# Fitting two helices against a helix-turn-helix domain

A tyrosine marked one end of the site on this helix-turn-helix domain protein, offering a ring to pack against and a hydroxyl for hydrogen bonding. Facing it was a 66-residue minibinder. Every structure and outcome here comes from a prediction model, and real binding could differ.

Target: MPTPKKRRQPPIQTLPDWVLGRSDLTYSSRILLYFVLYNVNLRRRVTLTRLQDASGLAYETLRRALKALKLAGIINQELLGKTRYDGYAYVLNTECLKELGAPHVDSFFRGYKNV

Starting binder: ESRLRRLMIKAIKLMIRYDALIDALQEAEREGDEEEIEYYRREMRKTKKQMEKVMKELDEAEKEEQ

Predicted starting complex, target first:
């Protein structure tokens, strides 16, 4: 028995899907932000080292995308410890995402501390 | 566009696969399974090449919009 396929129009948009539709961001910035959200959902700290090692992206692509996201106010950089030698983490500016109209921000980050 | 959205989704899937392969490689390394170590390293190289092609297409599309 074939299963009927039904599509809602417009579709219900998840936070990661919303990111892909952001015409104000370059394609590489959208992809990187998606990957950041992926890591946040897995409760992983998002460090430059993690992004370099785990994404497979070329360094210059990563650097440009991170710079663009910082300039847009979507991500911030925070020290992991007391000194710069302890490294940096990237954190999402959830208030900025809400101001931009991102859906489901609070539910996406429920139970996650690095918001 | 539909094509560019599909390319972005492909890039994301490749990134997620690459991340998972790192975990699999680390597990194989802890177990000393040399056959799996080589398998996962090969898959990582293949995945990265695929990602480079997709990113190049996206980069070219970005330049045309400017």
């Amino acid at each position: 028995m074939p299963t009927p396929k039904k599509r809602r129009q417009p579709p219900i948009q998840t936070l990661p899907d919303w990111v892909l539709g952001r015409s104000d961001l370059t394609y590489s910035s959208r992809i990187l932000l998606y990957f950041v959200l992926y890591n946040v959902n897995l409760r992983r700290r998002v460090t430059l080292t993690r992004l370099q090692d785990a994404s497979g992206l070329a360094y210059e692509t990563l650097r440009r995308a991170l710079k663009a996201l910082k300039l847009a106010g979507i991500i911030n950089q925070e020290l992991l410890g007391k000194t710069r030698y302890d490294g940096y983490a990237y954190v999402l500016n959830t208030e900025c995402l809400k101001e931009l109209g991102a859906p489901h921000v609070d539910s996406f980050f429920r139970g996650y501390k690095n918001v | 566009e539909s094509r560019l959205r599909r390319l972005m989704i492909k890039a994301i899937k490749l990134m997620i696969r690459y991340d998972a392969l790192i975990d699999a490689l680390q597990e194989a390394e802890r177990e000393g399974d040399e056959e799996e170590i080589e398998y996962y390293r090969r898959e990582m190289r293949k995945t990265k090449k695929q990602m480079e092609k997709v990113m190049k297409e996206l980069d070219e599309a970005e330049k045309e919009e400017q």

The target's tyrosine, Y27, met the binder's second helix and the start of its first. That first helix continued across the target's greasy L20, I31, Y34 and F35 toward two arginines, R44 and R50. Each variant mutated the best binder so far, called the working design.

## The pocket beside Y27

The first variant, M8V, I16V, E62N and E65Y, ranked far lower than the start. The binder's M8 had nestled among the target's L20, Y27, R30 and I31, while both glutamates hydrogen-bonded to Y27. A short valine may have underfilled that pocket, but no reliable pose emerged to check.

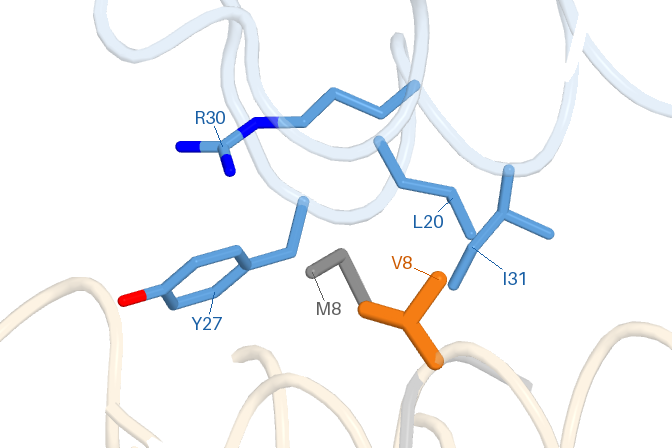
M8V overlaid on the earlier pose near L20, Y27, R30 and I31, with the old side chain gray, the new one orange and target residues blue. The close-ups each come from a single predicted structure, whose polar contacts are dashed; the text counts only contacts that most of the models share.

M8I, I16V and M55L together were predicted to improve binding and became the working design. Isoleucine kept all of methionine's pocket neighbors, and valine still reached the target's Y38. As the pose shifted, binder position 55 traded the target's S28 and I31 for Y27 and G56, and the binder's D23 gained a salt bridge to R50. Which mutation helped most was unclear.

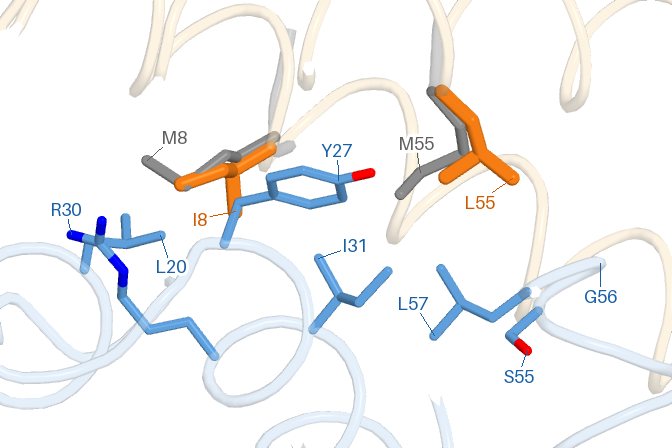
M8I and M55L near the target's Y27, I31 and L57, with the old binder laid onto the new pose.

## Along the first helix and its partner

With R5N, D19A and E62D, the ranking fell sharply. The binder's R5 had paired with the target's D17, and its D19 with R44 and R50. Neutral replacements could not form those salt bridges, though without a dependable pose no single loss could be blamed.

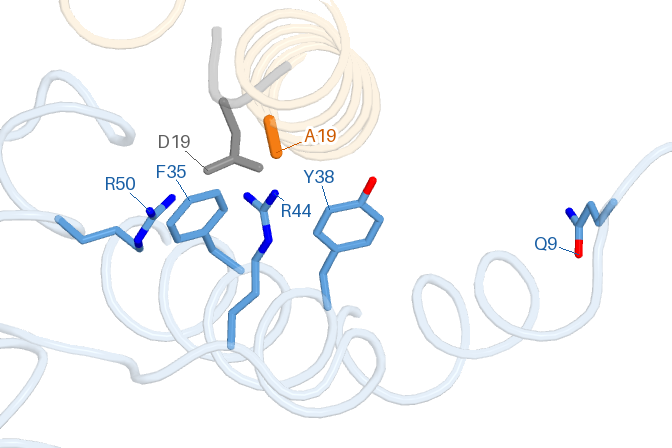
D19A near the target's F35, R44 and R50.

I9L, I12K and L58F were predicted to impair binding severely. The binder's I12 had rested on the target's L15, I31 and Y34, a nonpolar patch where lysine's charge was probably unwelcome. The model could not place this variant with confidence.

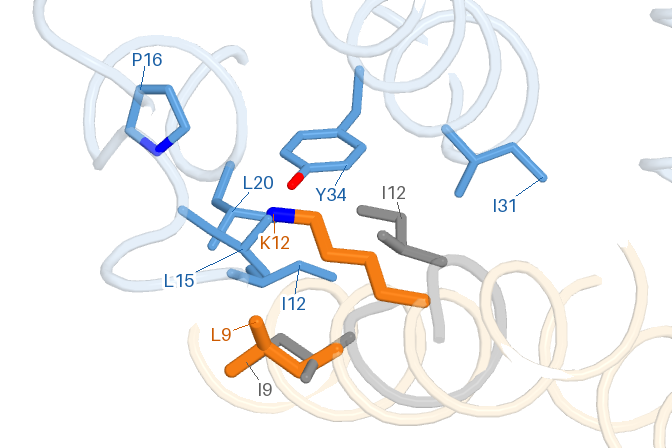
I12K and I9L overlaid on the earlier pose beside the target's L15, L20, I31 and Y34.

The combination of R5K, D19S and L55F also ranked much lower. Lysine lost the salt bridge to the target's D17, and serine touched F35 without pairing with either arginine. Phenylalanine reached the target's I31, but the pose moved and the binder's I8 lost R30, possibly because the larger ring needed room.

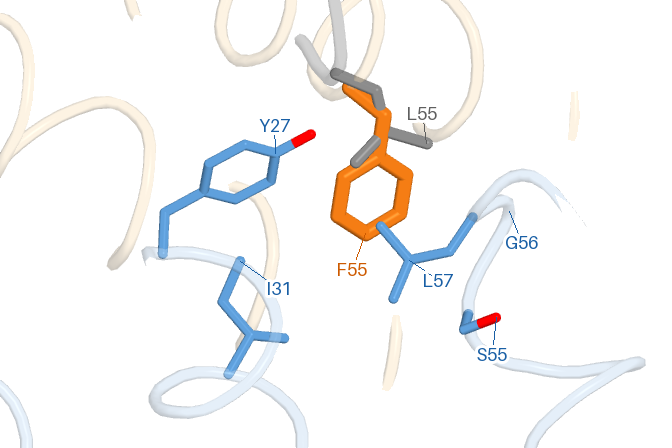
L55F among the target's Y27, I31 and L57.

## The leucines facing Y27

L4K, L55E and L58E ranked far below the working design and left the pose uncertain. The binder's L55 and L58 had both leaned on the target's Y27. Carboxylates there would be partly shielded from water, a plausible cost.

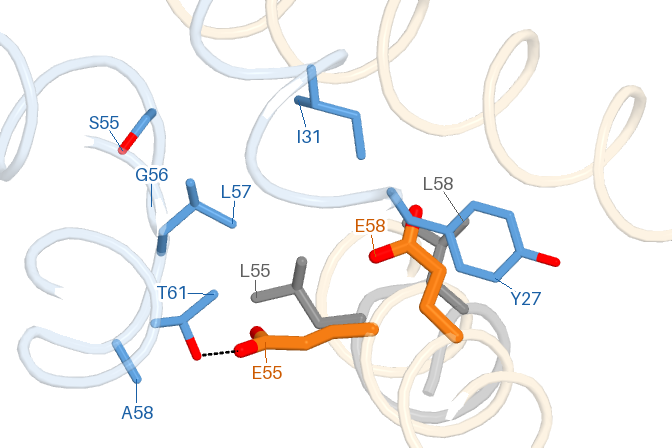
L55E and L58E near the target's Y27 and L57.

A large drop in predicted binding followed I8V, Y18M and D59Q. Valine retained the target's L20 and Y27 but no longer reached R30 or I31, again suggesting an underfilled pocket. Methionine lost the target's D53, and glutamine gave up aspartate's hydrogen bond to Y27.

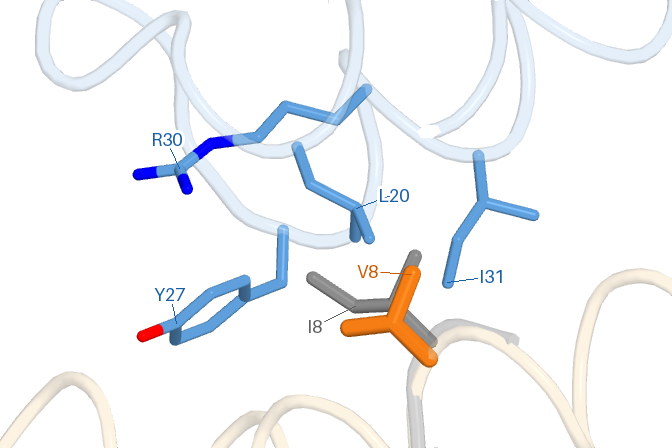
I8V beside the target's L20, Y27, R30 and I31.

R5Y, I8F, A20Q and L58I ranked far lower too. Phenylalanine added the target's P16 and V19 to its neighbors, while tyrosine forfeited the D17 salt bridge. The pose shifted, pulling the binder's I9 off L20 and its I12 off I31. A fuller pocket may have come at the expense of the packing next door.

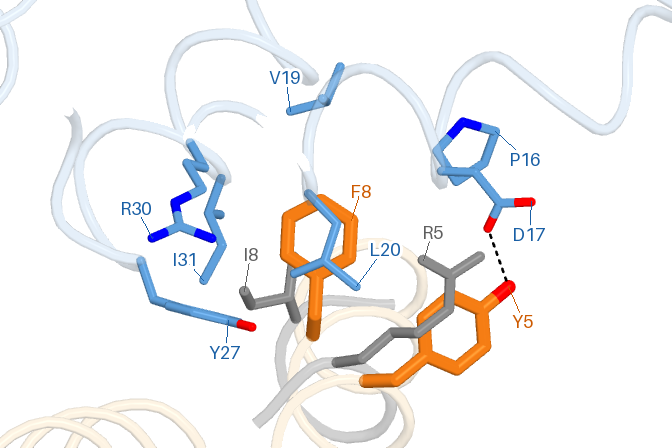
I8F and R5Y near the target's P16, D17, V19, L20 and Y27.

## The surface around F35

M15L, I22E, D23Q and E62V were predicted to weaken binding greatly, and no credible pose remained. The binder's M15 had stretched between the target's I31, F35, A54 and S55, a space that branched leucine might fit poorly. Glutamine also removed the charge with which the binder's D23 had engaged both arginines.

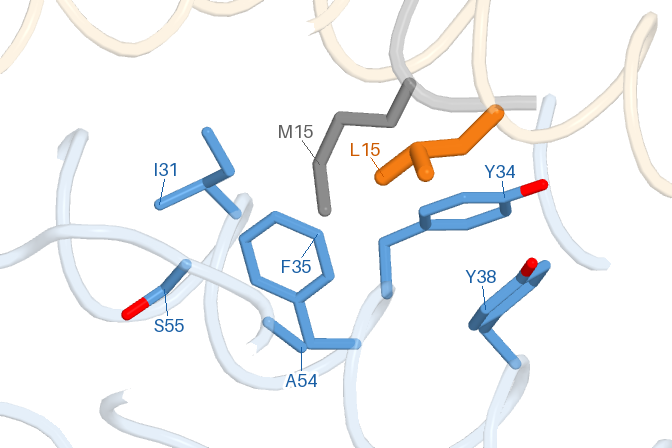
M15L among the target's I31, F35, A54 and S55.

L4M, R5D, A11Y and I12F ranked higher and were carried forward. The binder's A11 had only grazed the target's I31; tyrosine lay against it and hydrogen-bonded to the S55 backbone. Phenylalanine left I31 but spread across the target's I12, L15, Y34, F35 and Y38, and methionine settled onto Y27. The rings probably filled spare space, although neither was tested alone. The gain came even though R5D gave up the salt bridge to the target's D17.

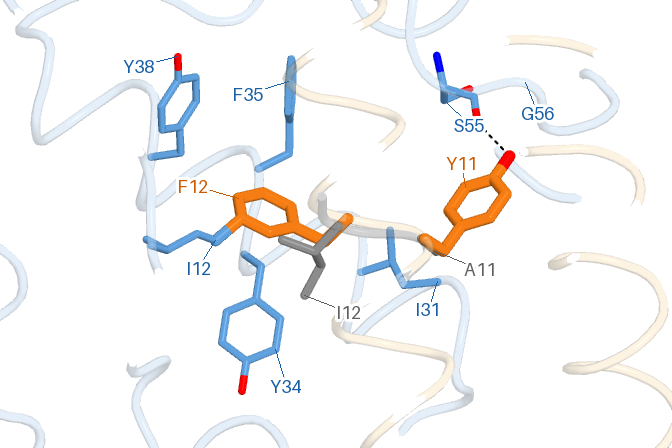
I12F and A11Y against the target's I31, Y34, F35, Y38 and S55.

## The edge from R50 to L57

D23K, M51Q, L55F and E62A ranked well below this new working design, with no trustworthy pose. Lysine put a positive charge where the binder's D23 had paired with the target's R44 and R50, likely causing repulsion. Phenylalanine may also have crowded the space leucine occupied between the target's Y27 and L57.

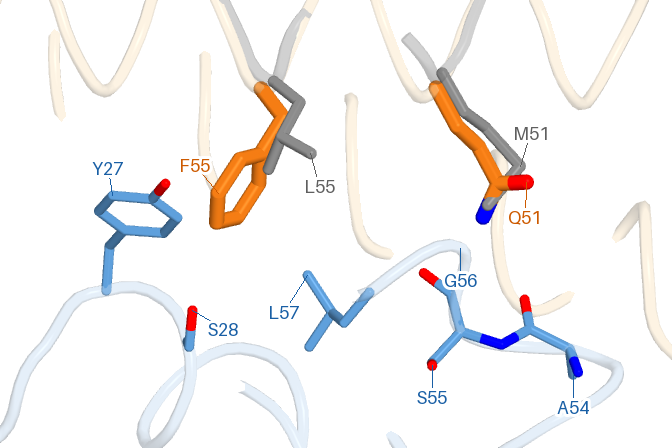
L55F and M51Q overlaid on the earlier pose near the target's Y27, G56 and L57.

Predicted binding improved with Y18F, D19A and A24S, which joined the working design. Phenylalanine kept tyrosine's contact with the target's A54, and serine made no lasting contact. Alanine surrendered both salt bridges but still touched the target's F35 and kept a backbone hydrogen bond to R50. The binder's V16 gained F35, while its D23 lost R44. These contacts did not readily explain the gain, but D19A, previously part of a much lower-ranked variant, was evidently acceptable in this setting.

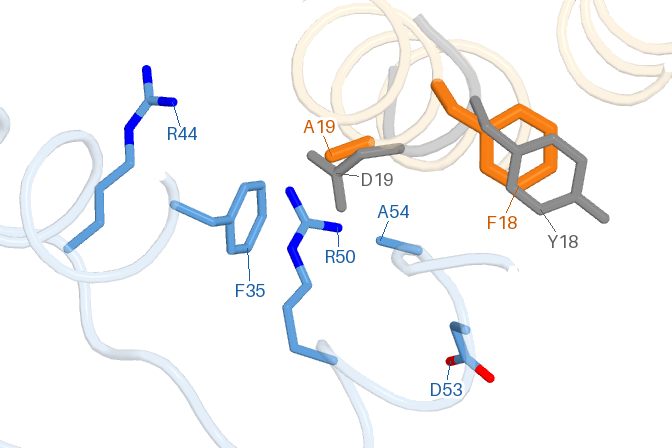
D19A and Y18F near the target's F35, R44, R50 and A54.

I9R, S24W and D59S left the ranking about level and were not kept. Arginine formed a salt bridge with the target's D17, and tryptophan lay along its R8, Q9 and P10. However, serine lost the hydrogen bond to the target's Y27, and the binder's L55 slipped off that ring. Gains and losses may have canceled.

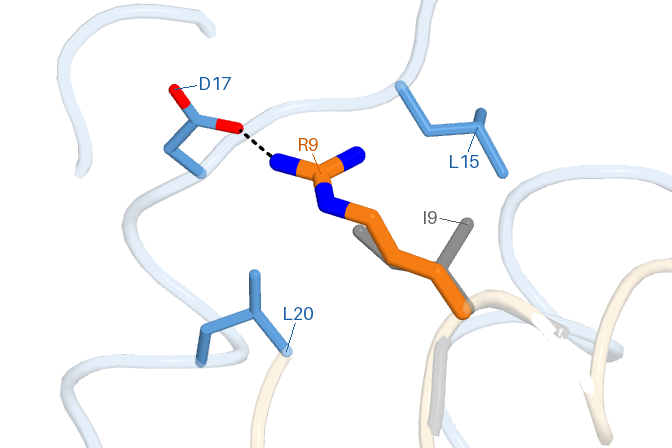
I9R beside the target's L15, D17 and L20.

## The center of the interface and its rim

M4S, F12K, M15Y and V16K were predicted to impair binding badly, and the pose became unreliable. The binder's F12 and V16 had covered the target's F35 and Y38, so two charges now faced an aromatic surface, probably a poor match. Tyrosine may also have been too bulky for methionine's slot.

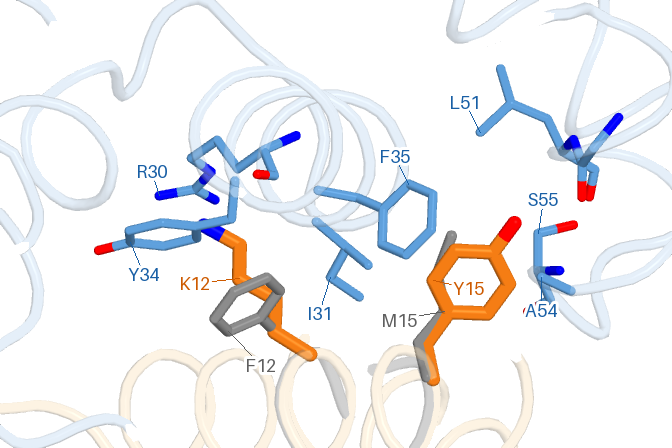
M15Y and F12K overlaid on the earlier pose near the target's Y34, F35, A54 and S55.

Y11L, M15R and E27T likewise ranked far lower, without a convincing pose. Leucine lacked the hydroxyl with which the binder's Y11 had bonded to the target's S55, and arginine brought charge into the pocket by F35. The binder's E27 had made no consistent contact, making it a less likely cause.

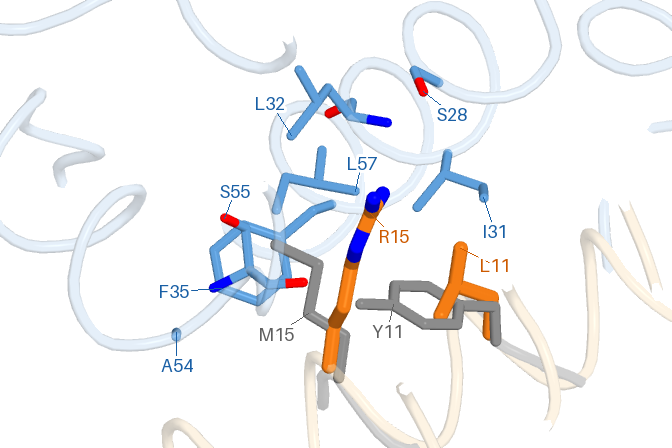
M15R and Y11L overlaid on the earlier pose near the target's I31, F35 and S55.

The ranking dropped steeply for D5A, I8V, A20I and L58M. The binder's I8 had by then touched the target's Y34 as well as L20, Y27, R30 and I31. Valine was perhaps too short again, though the uncertain pose and accompanying mutations left that unproven.

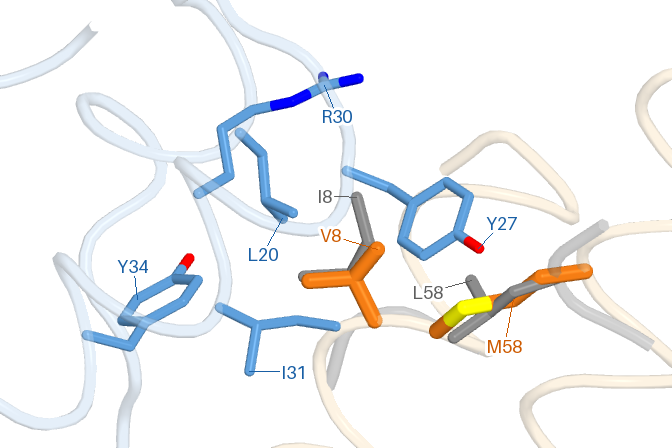
I8V and L58M overlaid on the earlier pose beside the target's L20, Y27, I31 and Y34.

A20V, E31F and Y40L were predicted to impair binding heavily. Of the original residues, only the binder's Y40 had even brushed the target, at K5, and no replacement made steady contact. Elsewhere, the binder's I8 lost Y34 and its F12 lost F109, but such small changes hardly accounted for the drop.

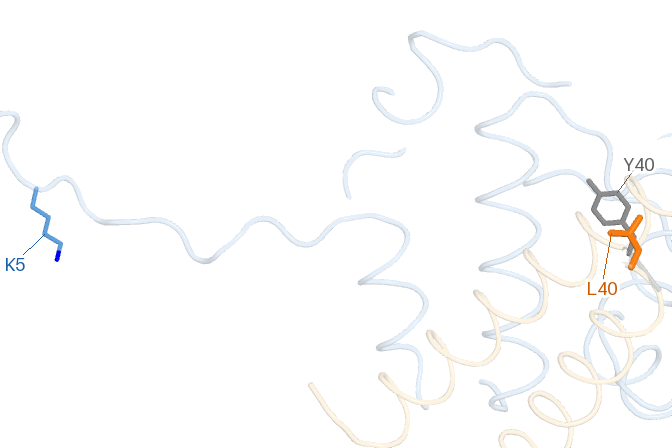
Y40L near the target's K5.

## What the target wants

The best design was the one reached with Y18F, D19A and A24S. It ranked far higher than the start and had a confidently predicted interface.

Final binder: ESRMDRLIIKYFKLMVRFAALIDSLQEAEREGDEEEIEYYRREMRKTKKQMEKVLKELDEAEKEEQ

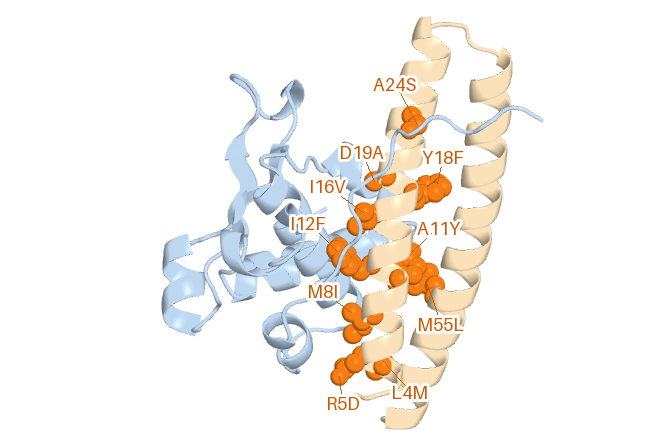
The final complex, with the target pale blue, the binder pale orange and side chains that differ from the start as orange spheres.

The predictions favored a mostly nonpolar first helix: isoleucine at binder position 8 between the target's L20, Y27 and I31, tyrosine at 11 reaching the S55 backbone, phenylalanine at 12 over the aromatic patch, and methionine at 15 and valine at 16 against F35. On the second helix, they favored leucines at 55 and 58, with D59 and E62, around the target's Y27. An aspartate at binder position 23 paired with the target's R50, whereas salt bridges from 5 and 19 were dispensable in the modelled complex.

Because mutations always came in groups, the warnings are inferences. The predictions disfavored valine or phenylalanine at binder position 8, phenylalanine at 55, every tested replacement of M15, D23, L58 or E62, and charges at 12, 15, 16, 55 or 58, where the binder covered the target's hydrophobic surface.